Biochemist: The target is a TetR family regulatory protein from Actinomycetes, with this sequence: MTETPAHPRRPRADAARNRAAILDAARDALTSSGEDPALEAIARAAGVGIGTLYRNFPTREELVAAVYASELDAVLGTVGPLLETMPADAALREFMRRYAGFIATKRGMAESVRAGALRSAAASADTRRRVNEAIGLFLAEGAQQGVLRSDAVADDVTAAMIGVFLSTAQSSDPGQVDRLLDLVVRGLRVDG

The starting minibinder is: MNMVPFFNQEQKELYEIAKDLIERLRSDGFHFVADEVQEKLEEFERTGDAKKLMKLVVEYSFF

Folding the sequences together gives this model.
């Protein structure tokens, strides 16, 4: 009878590292201008074989959808750390800046996207709900701290932020998003 | 000219996603943006060229 190895393989850890590496490489390639990147180039940049890429993401559409989900998760994951490191009004404003970065990444990927990937990502009606929840946490903490008004409705704030991104989608003024987000947050601050 | 009867599967999916997006934008009160998507949808119907419509769908779908 052969002995088992002293260190059992850790397939979940290896798979998680491979998945993360593929997503990082794909994000970089998909936000480069203009062209559908070759999946072989993405696999090479991620340090995995093409077979490993296909096992993780059987289609390009699934890979693109996973990149979108990963980018959103990263932004939503900042809520706790932001609230721990700064007053809630500043934390909310920084969250909006980071969400603007997610929007910019999404827009940079526009030429690489196919309809199937959009359907998979868009079918997550969860995005609006998750963003509302995040905004609600900032508003609740800000009201408790006395830095944000206690009568703001999270869905209104989310809609205002989305309105900024929609209204500036074709703006040639690089500072306009920030100035509009400043106005939104200023309207939420307690007078004084 | 109307290219919709000749759409391949990817074009049909984009067409339906764009219609759903327009409905959602109007339901949420974003009528000017919905009109922009509608204009590009109509151009897509005439030309079969997805580039402009796809860009707007990406820009507006993930809020």
């Amino acid at each position: 009878m052969t002995e088992t190895p002293a260190h059992p393989r850790r397939p979940r850890a290896d798979a998680a590292r491979n998945r993360a590496a593929i997503l990082d490489a794909a994000r970089d390639a998909l936000t480069s201008s203009g062209e559908d990147p070759a999946l072989e180039a993405i696999a090479r940049a991620a340090g995995v074989g093409i077979g490993t890429l296909y096992r993780n993401f059987p289609t390009r559409e699934e890979l693109v959808a996973a990149v979108y989900a990963s980018e959103l998760d990263a932004v939503l994951g900042t809520v706790g750390p932001l609230l721990e490191t700064m007053p809630a009004d500043a934390a909310l404003r920084e969250f909006m800046r980071r969400y603007a970065g997610f929007i910019a990444t999404k827009r940079g990927m526009a030429e690489s996207v196919r309809a199937g990937a959009l359907r998979s990502a868009a079918a997550s009606a969860d995005t609006r709900r998750r963003v509302n929840e995040a905004i609600g946490l900032f508003l609740a903490e800000g009201a408790q701290q006395g830095v944000l008004r206690s009568d703001a409705v999270a869905d209104d704030v989310t809609a205002a932020m989305i309105g900024v991104f929609l209204s500036t989608a074709q703006s040639s003024d690089p500072g306009q998003v920030d100035r509009l987000l400043d106005l939104v947050v200023r309207g939420l601050r307690v007078d004084g | 000219m109307n290219m919709v009867p000749f759409f391949n599967q990817e074009q049909k999916e984009l067409y339906e996603i764009a219609k759903d997006l327009i409905e959602r934008l109007r339901s949420d009160g974003f009528h000017f943006v919905a009109d922009e998507v509608q204009e590009k949808l109509e151009e897509f119907e005439r030309t079969g060229d997805a580039k402009k419509l796809m860009k707007l769908v990406v820009e507006y779908s993930f809020f």

Structural biologist: All the structures and binding effects here come from prediction, not laboratory measurement.

Biochemist: F63Q in the binder: good idea or bad idea for binding?

Structural biologist: Bad idea; predicted binding drops. F63, the binder's last residue, rests against the target's I103, I162, F165 and L166. With glutamine there is no reliable pose, perhaps because a polar amide suits that greasy patch poorly. The starting design remains our template.

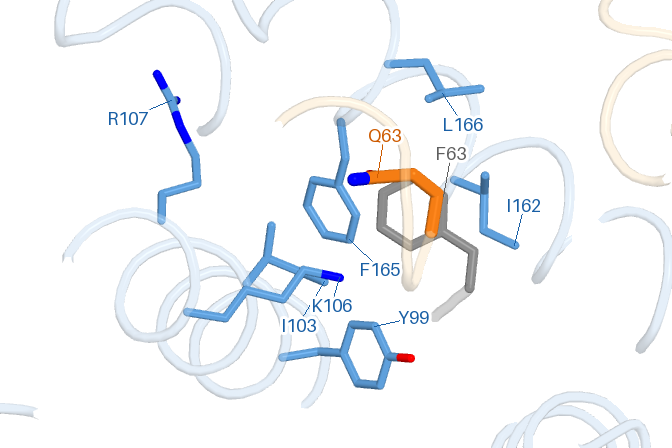
F63Q near the target's I103, I162, F165 and L166, with the old side chain gray, the new one orange and target residues blue. Throughout, dashed lines are the polar contacts of just the one model drawn; only those that persist from model to model count as bonds in the text.

Biochemist: Suppose someone swapped in N8T/I17L/E59L. Would that be an upgrade?

Structural biologist: Yes, a predicted upgrade, and this becomes the template. In helix 3, E59 only grazes the target's R107 and A169, whereas leucine lies against A169 and Q170 and hydrogen-bonds to R107 through its backbone. In helix 1, residue 17 goes from touching the target's A115 and R119 to L118 and R119. Loop residue 8 makes no lasting contact either way. Better packing may explain the gain, but no single mutation can take the credit.

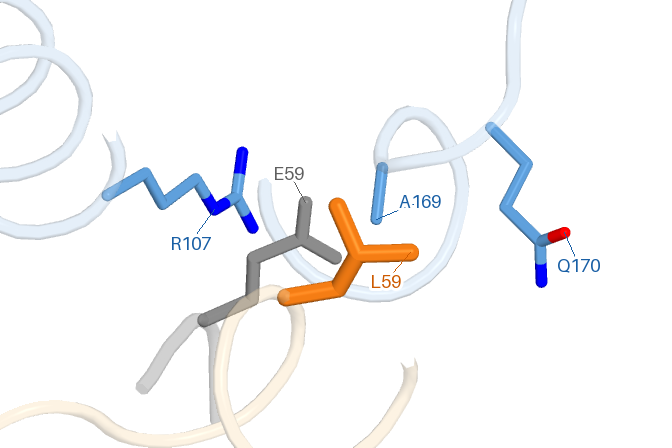
E59L beside the target's R107, A169 and Q170.

Biochemist: True or false: with F63V, the binder no longer binds as well as the template.

Structural biologist: False; it is predicted to bind better. In this template, F63 has left its patch and merely brushes the target's T127. Valine settles against I103, I162, F165 and L166, so a compact hydrophobic group seems easier to seat there. We keep V63.

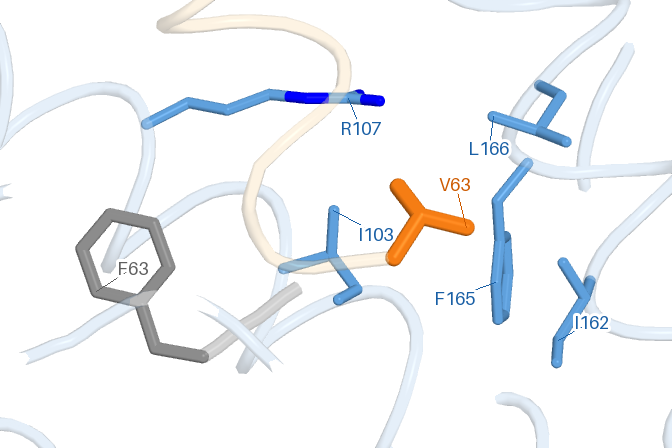
F63V near the target's I103, I162, F165 and L166, with the old binder laid onto the new pose.

Biochemist: Would the L17Q/L56M/V58I variant bind weaker than the template, or stronger?

Structural biologist: Weaker, the prediction says. Glutamine keeps leucine's contacts with the target's L118 and R119 but loses A115. Residue 56 hardly reaches the target either way, and I58 adds the target's E111 to valine's R107 and A110. The binder's E36 and Y60 also lose their hydrogen bonds to Q170. The blame cannot be divided, and the template stands.

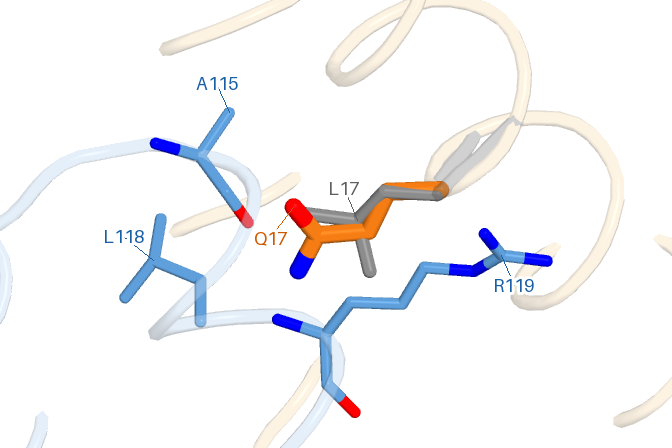
L17Q beside the target's A115, L118 and R119.

Biochemist: If V58R/F62A were the only difference from the template, would binding remain the same?

Structural biologist: No, it is predicted to increase. Arginine keeps valine's contact with the target's A110, hydrogen-bonds to that residue's backbone and forms a salt bridge with E111. Alanine gives up the phenylalanine's broad contacts, including the target's Y68, L118 and A122, but stays against K106 and R107, with a backbone hydrogen bond to K106. The new polar bonds may outweigh the lost packing. Both mutations join the template.

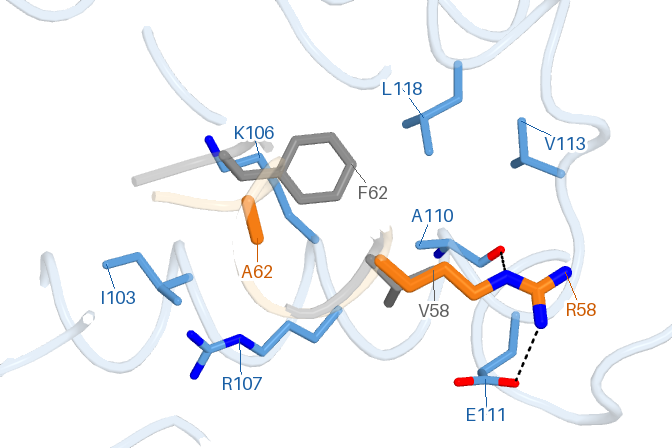
V58R/F62A among the target's K106, R107, A110, E111 and L118.

Biochemist: Is V63E a good idea or a bad one?

Structural biologist: A bad one; predicted binding falls sharply. Glutamate makes a backbone hydrogen bond to the target's Y99 but abandons all of valine's hydrophobic partners. Burying a charge among them is probably too costly, so V63 stays.

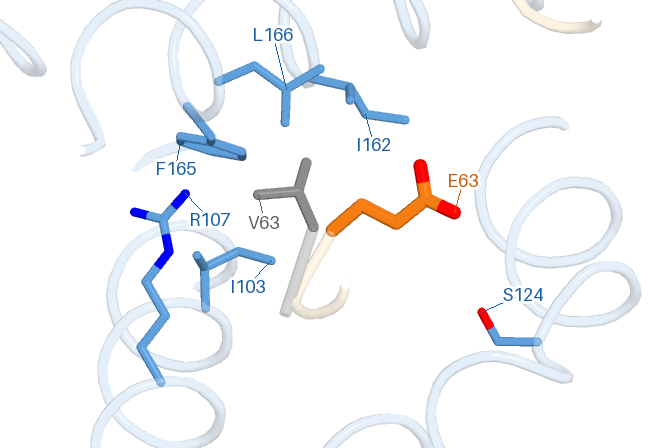
V63E near the target's I103, I162, F165 and L166.

Biochemist: Suppose we put in R58Y. Is that an upgrade?

Structural biologist: No, a large predicted downgrade. Tyrosine still touches the target's A110, but the hydrogen bond to its backbone and the salt bridge with E111 disappear. That suggests arginine's charge and hydrogen bonding matter more than bulk. We keep R58.

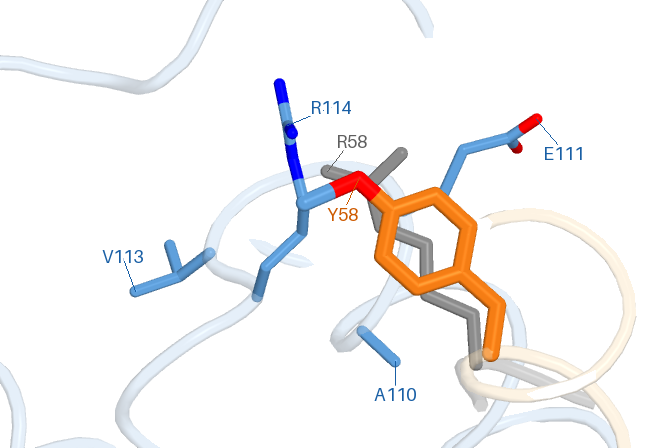
R58Y beside the target's A110 and E111.

Biochemist: True or false: E36Y leaves the binder binding less well than the template.

Structural biologist: True, far less well in the model. E36, in helix 2, hydrogen-bonds to the target's Q170, which tyrosine only skims. The ring is presumably poorly shaped to replace that bond. Some helix 1 contacts fade too, as in the previous two variants, so the cause may not be purely local. E36 stays.

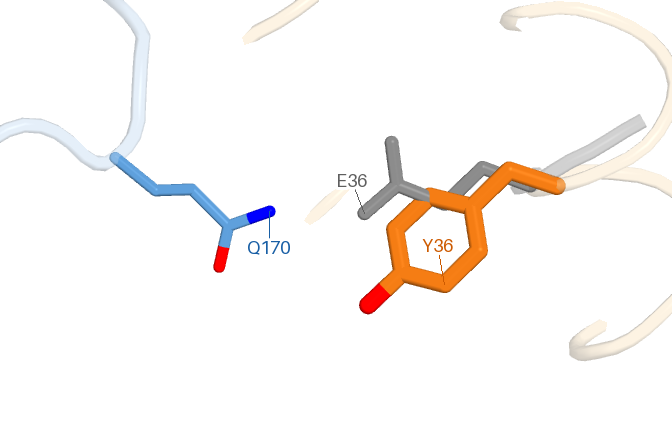
E36Y beside the target's Q170.

Biochemist: Would L17F bind weaker or stronger?

Structural biologist: Probably neither; the predictions are roughly equal. Phenylalanine keeps the target's L118 and R119 and trades A115 for A122. There appears to be room for a larger hydrophobic group but no reward, so the template retains leucine.

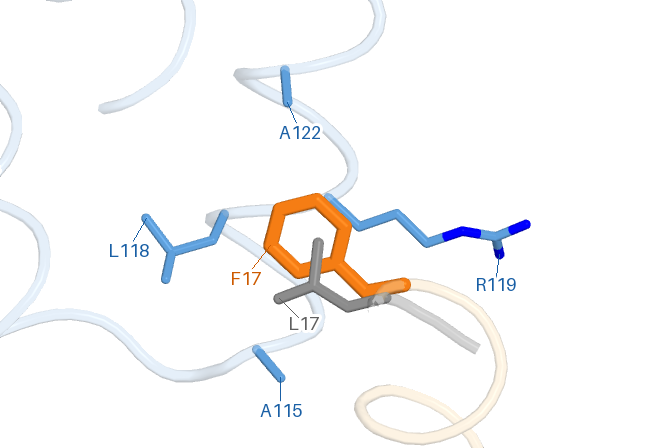
L17F among the target's A115, L118, R119 and A122.

Biochemist: With E16R/Y60D as the only difference, would binding stay the same?

Structural biologist: No, it is predicted to decrease greatly. In the template, E16 lies against the target's R119, while Y60 covers L166 and A169 and hydrogen-bonds to Q170. The variant has no dependable pose, so its contacts are unknown. Charge repulsion at 16 and loss of the ring at 60 are both plausible causes. Neither mutation is kept.

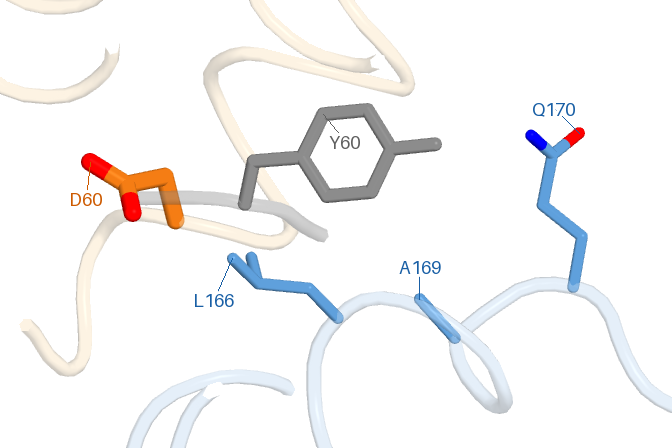
Y60D near the target's L166, A169 and Q170, with the variant laid onto the earlier design's pose.

Biochemist: How about L25M: good idea or bad?

Structural biologist: Neither, really. Predicted binding holds steady. Both side chains reach from helix 1 to the target's L166, and they seem to offer similar hydrophobic cover. L25 stays.

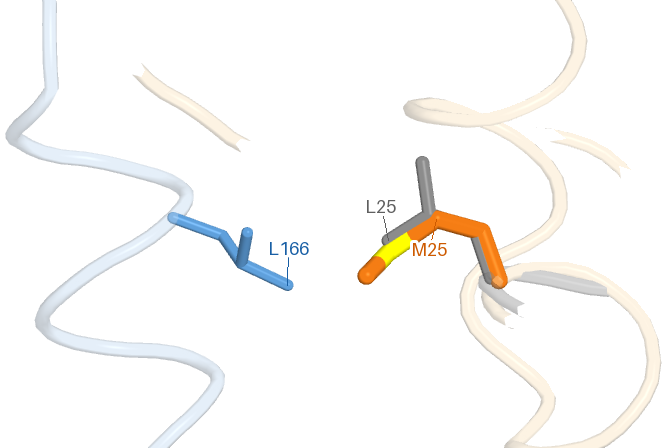
L25M beside the target's L166.

Biochemist: Would swapping in L14Q/L17D be an upgrade?

Structural biologist: No, the model shows a steep downgrade. Residue 14 loses its faint touch on the target's A115. Aspartate at 17 forms salt bridges with the target's R114 and R119 but gives up A115 and L118, and the binder's R58 loses its bridge to E111. Exposed charge pairs may be poor payment for hydrophobic packing, though the two mutations aren't separated. The template is unchanged.

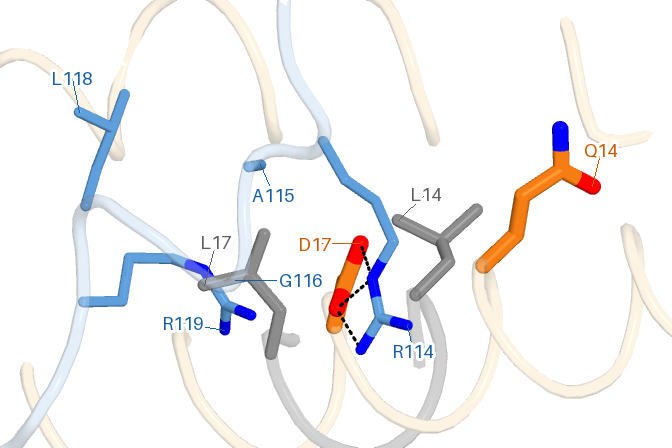
L14Q/L17D near the target's R114, A115, L118 and R119.

Biochemist: True or false: with E13K/E16Y/Y60T, the binder falls short of the template.

Structural biologist: True, and by a wide predicted margin. E13 rests on the target's A115 and G116, whereas lysine ends up near the like-charged R114. Tyrosine at 16 loses the target's R119, and threonine at 60 keeps L166 but not A169 or Q170. The binder shifts, and its D20 loses a salt bridge to R119. Any of the three could contribute, and none is kept.

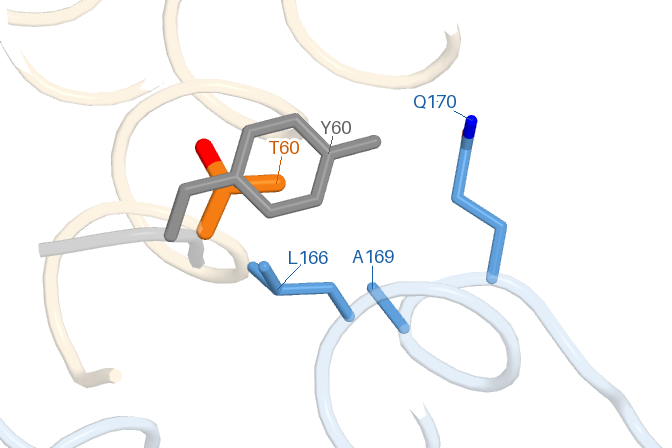
Y60T near the target's L166, A169 and Q170.

Biochemist: Would the L59Y variant be weaker or stronger?

Structural biologist: Much weaker, going by the prediction. Tyrosine preserves leucine's backbone hydrogen bond to the target's R107 and its contacts with A169 and Q170, and even adds packing against R107. The contacts don't explain the drop. L59 stays.

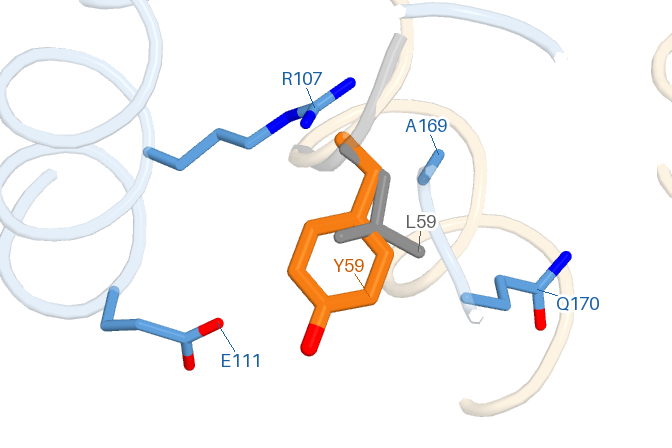
L59Y beside the target's R107, A169 and Q170.

Biochemist: If only E13D differed, would binding remain the same?

Structural biologist: Yes, it is expected to stay about level. Aspartate keeps the negative charge and the same contacts with the target's A115 and G116, so the extra length seems dispensable. The template keeps E13.

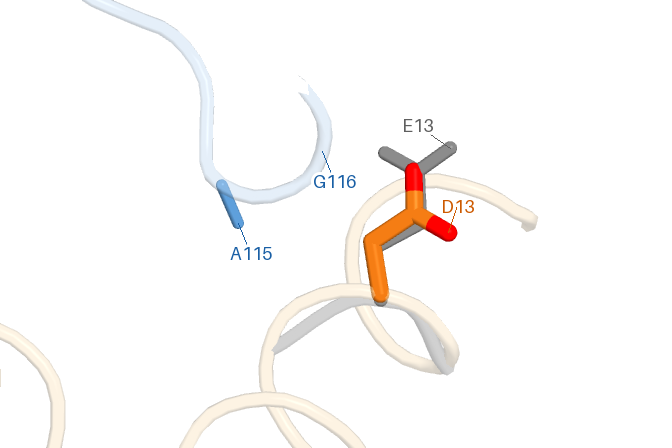
E13D beside the target's A115 and G116.

Biochemist: And L14A/L17Y: good idea or bad?

Structural biologist: Bad; predicted affinity drops a long way. Residue 14 still just grazes the target's A115. Tyrosine trades A115 for A122 and keeps L118 and R119, as the tolerated phenylalanine did, but now the binder's R58 loses hold of E111. The added hydroxyl could be responsible, or alanine could weaken the binder's own packing. We keep both leucines.

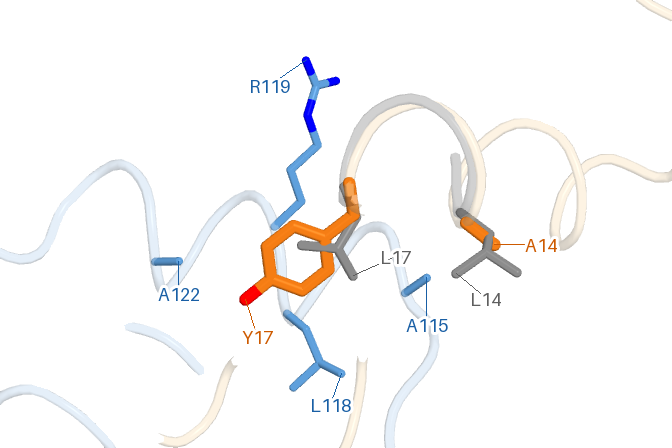
L14A/L17Y near the target's A115, L118, R119 and A122.

Biochemist: Which design comes out best overall?

Structural biologist: The one carrying N8T/I17L/V58R/E59L/F62A/F63V. It has a confidently modelled interface and is predicted to bind far better than the start. Its sequence is: MNMVPFFTQEQKELYELAKDLIERLRSDGFHFVADEVQEKLEEFERTGDAKKLMKLVRLYSAV

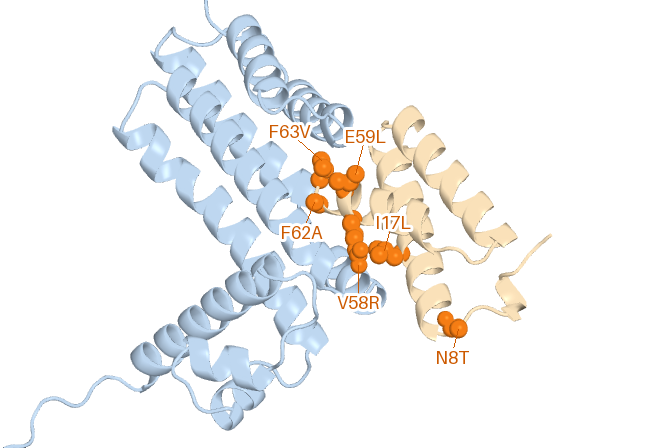
The final complex, with the target pale blue, the binder pale orange and side chains that differ from the start as orange spheres.

Biochemist: So what does this target want from a binder?

Structural biologist: The predictions favor hydrophobic cover around the target's I162 and L166, supplied by a compact V63 together with the binder's L25, F30, V33 and Y60. Methionine also serves at 25. On the target's L118 and R119, they favor leucine or phenylalanine at binder position 17. Leucine suits 59, and alanine suffices at 62, at least alongside R58.

Around that packing, they favor matched polar partners: the binder's R58 for the target's A110 backbone and E111, and its E36 and Y60 for Q170. The best design also sets acidic residues at 13, 16 and 20 near the target's R114 to R119 stretch, and pairs D28 with R128.

They disfavor glutamine or glutamate at 63 and tyrosine at 36, 58 or 59. Less certainly, since these come only in combinations, they argue against polar residues at 17, positive charges at 13 or 16, and small polar replacements for Y60.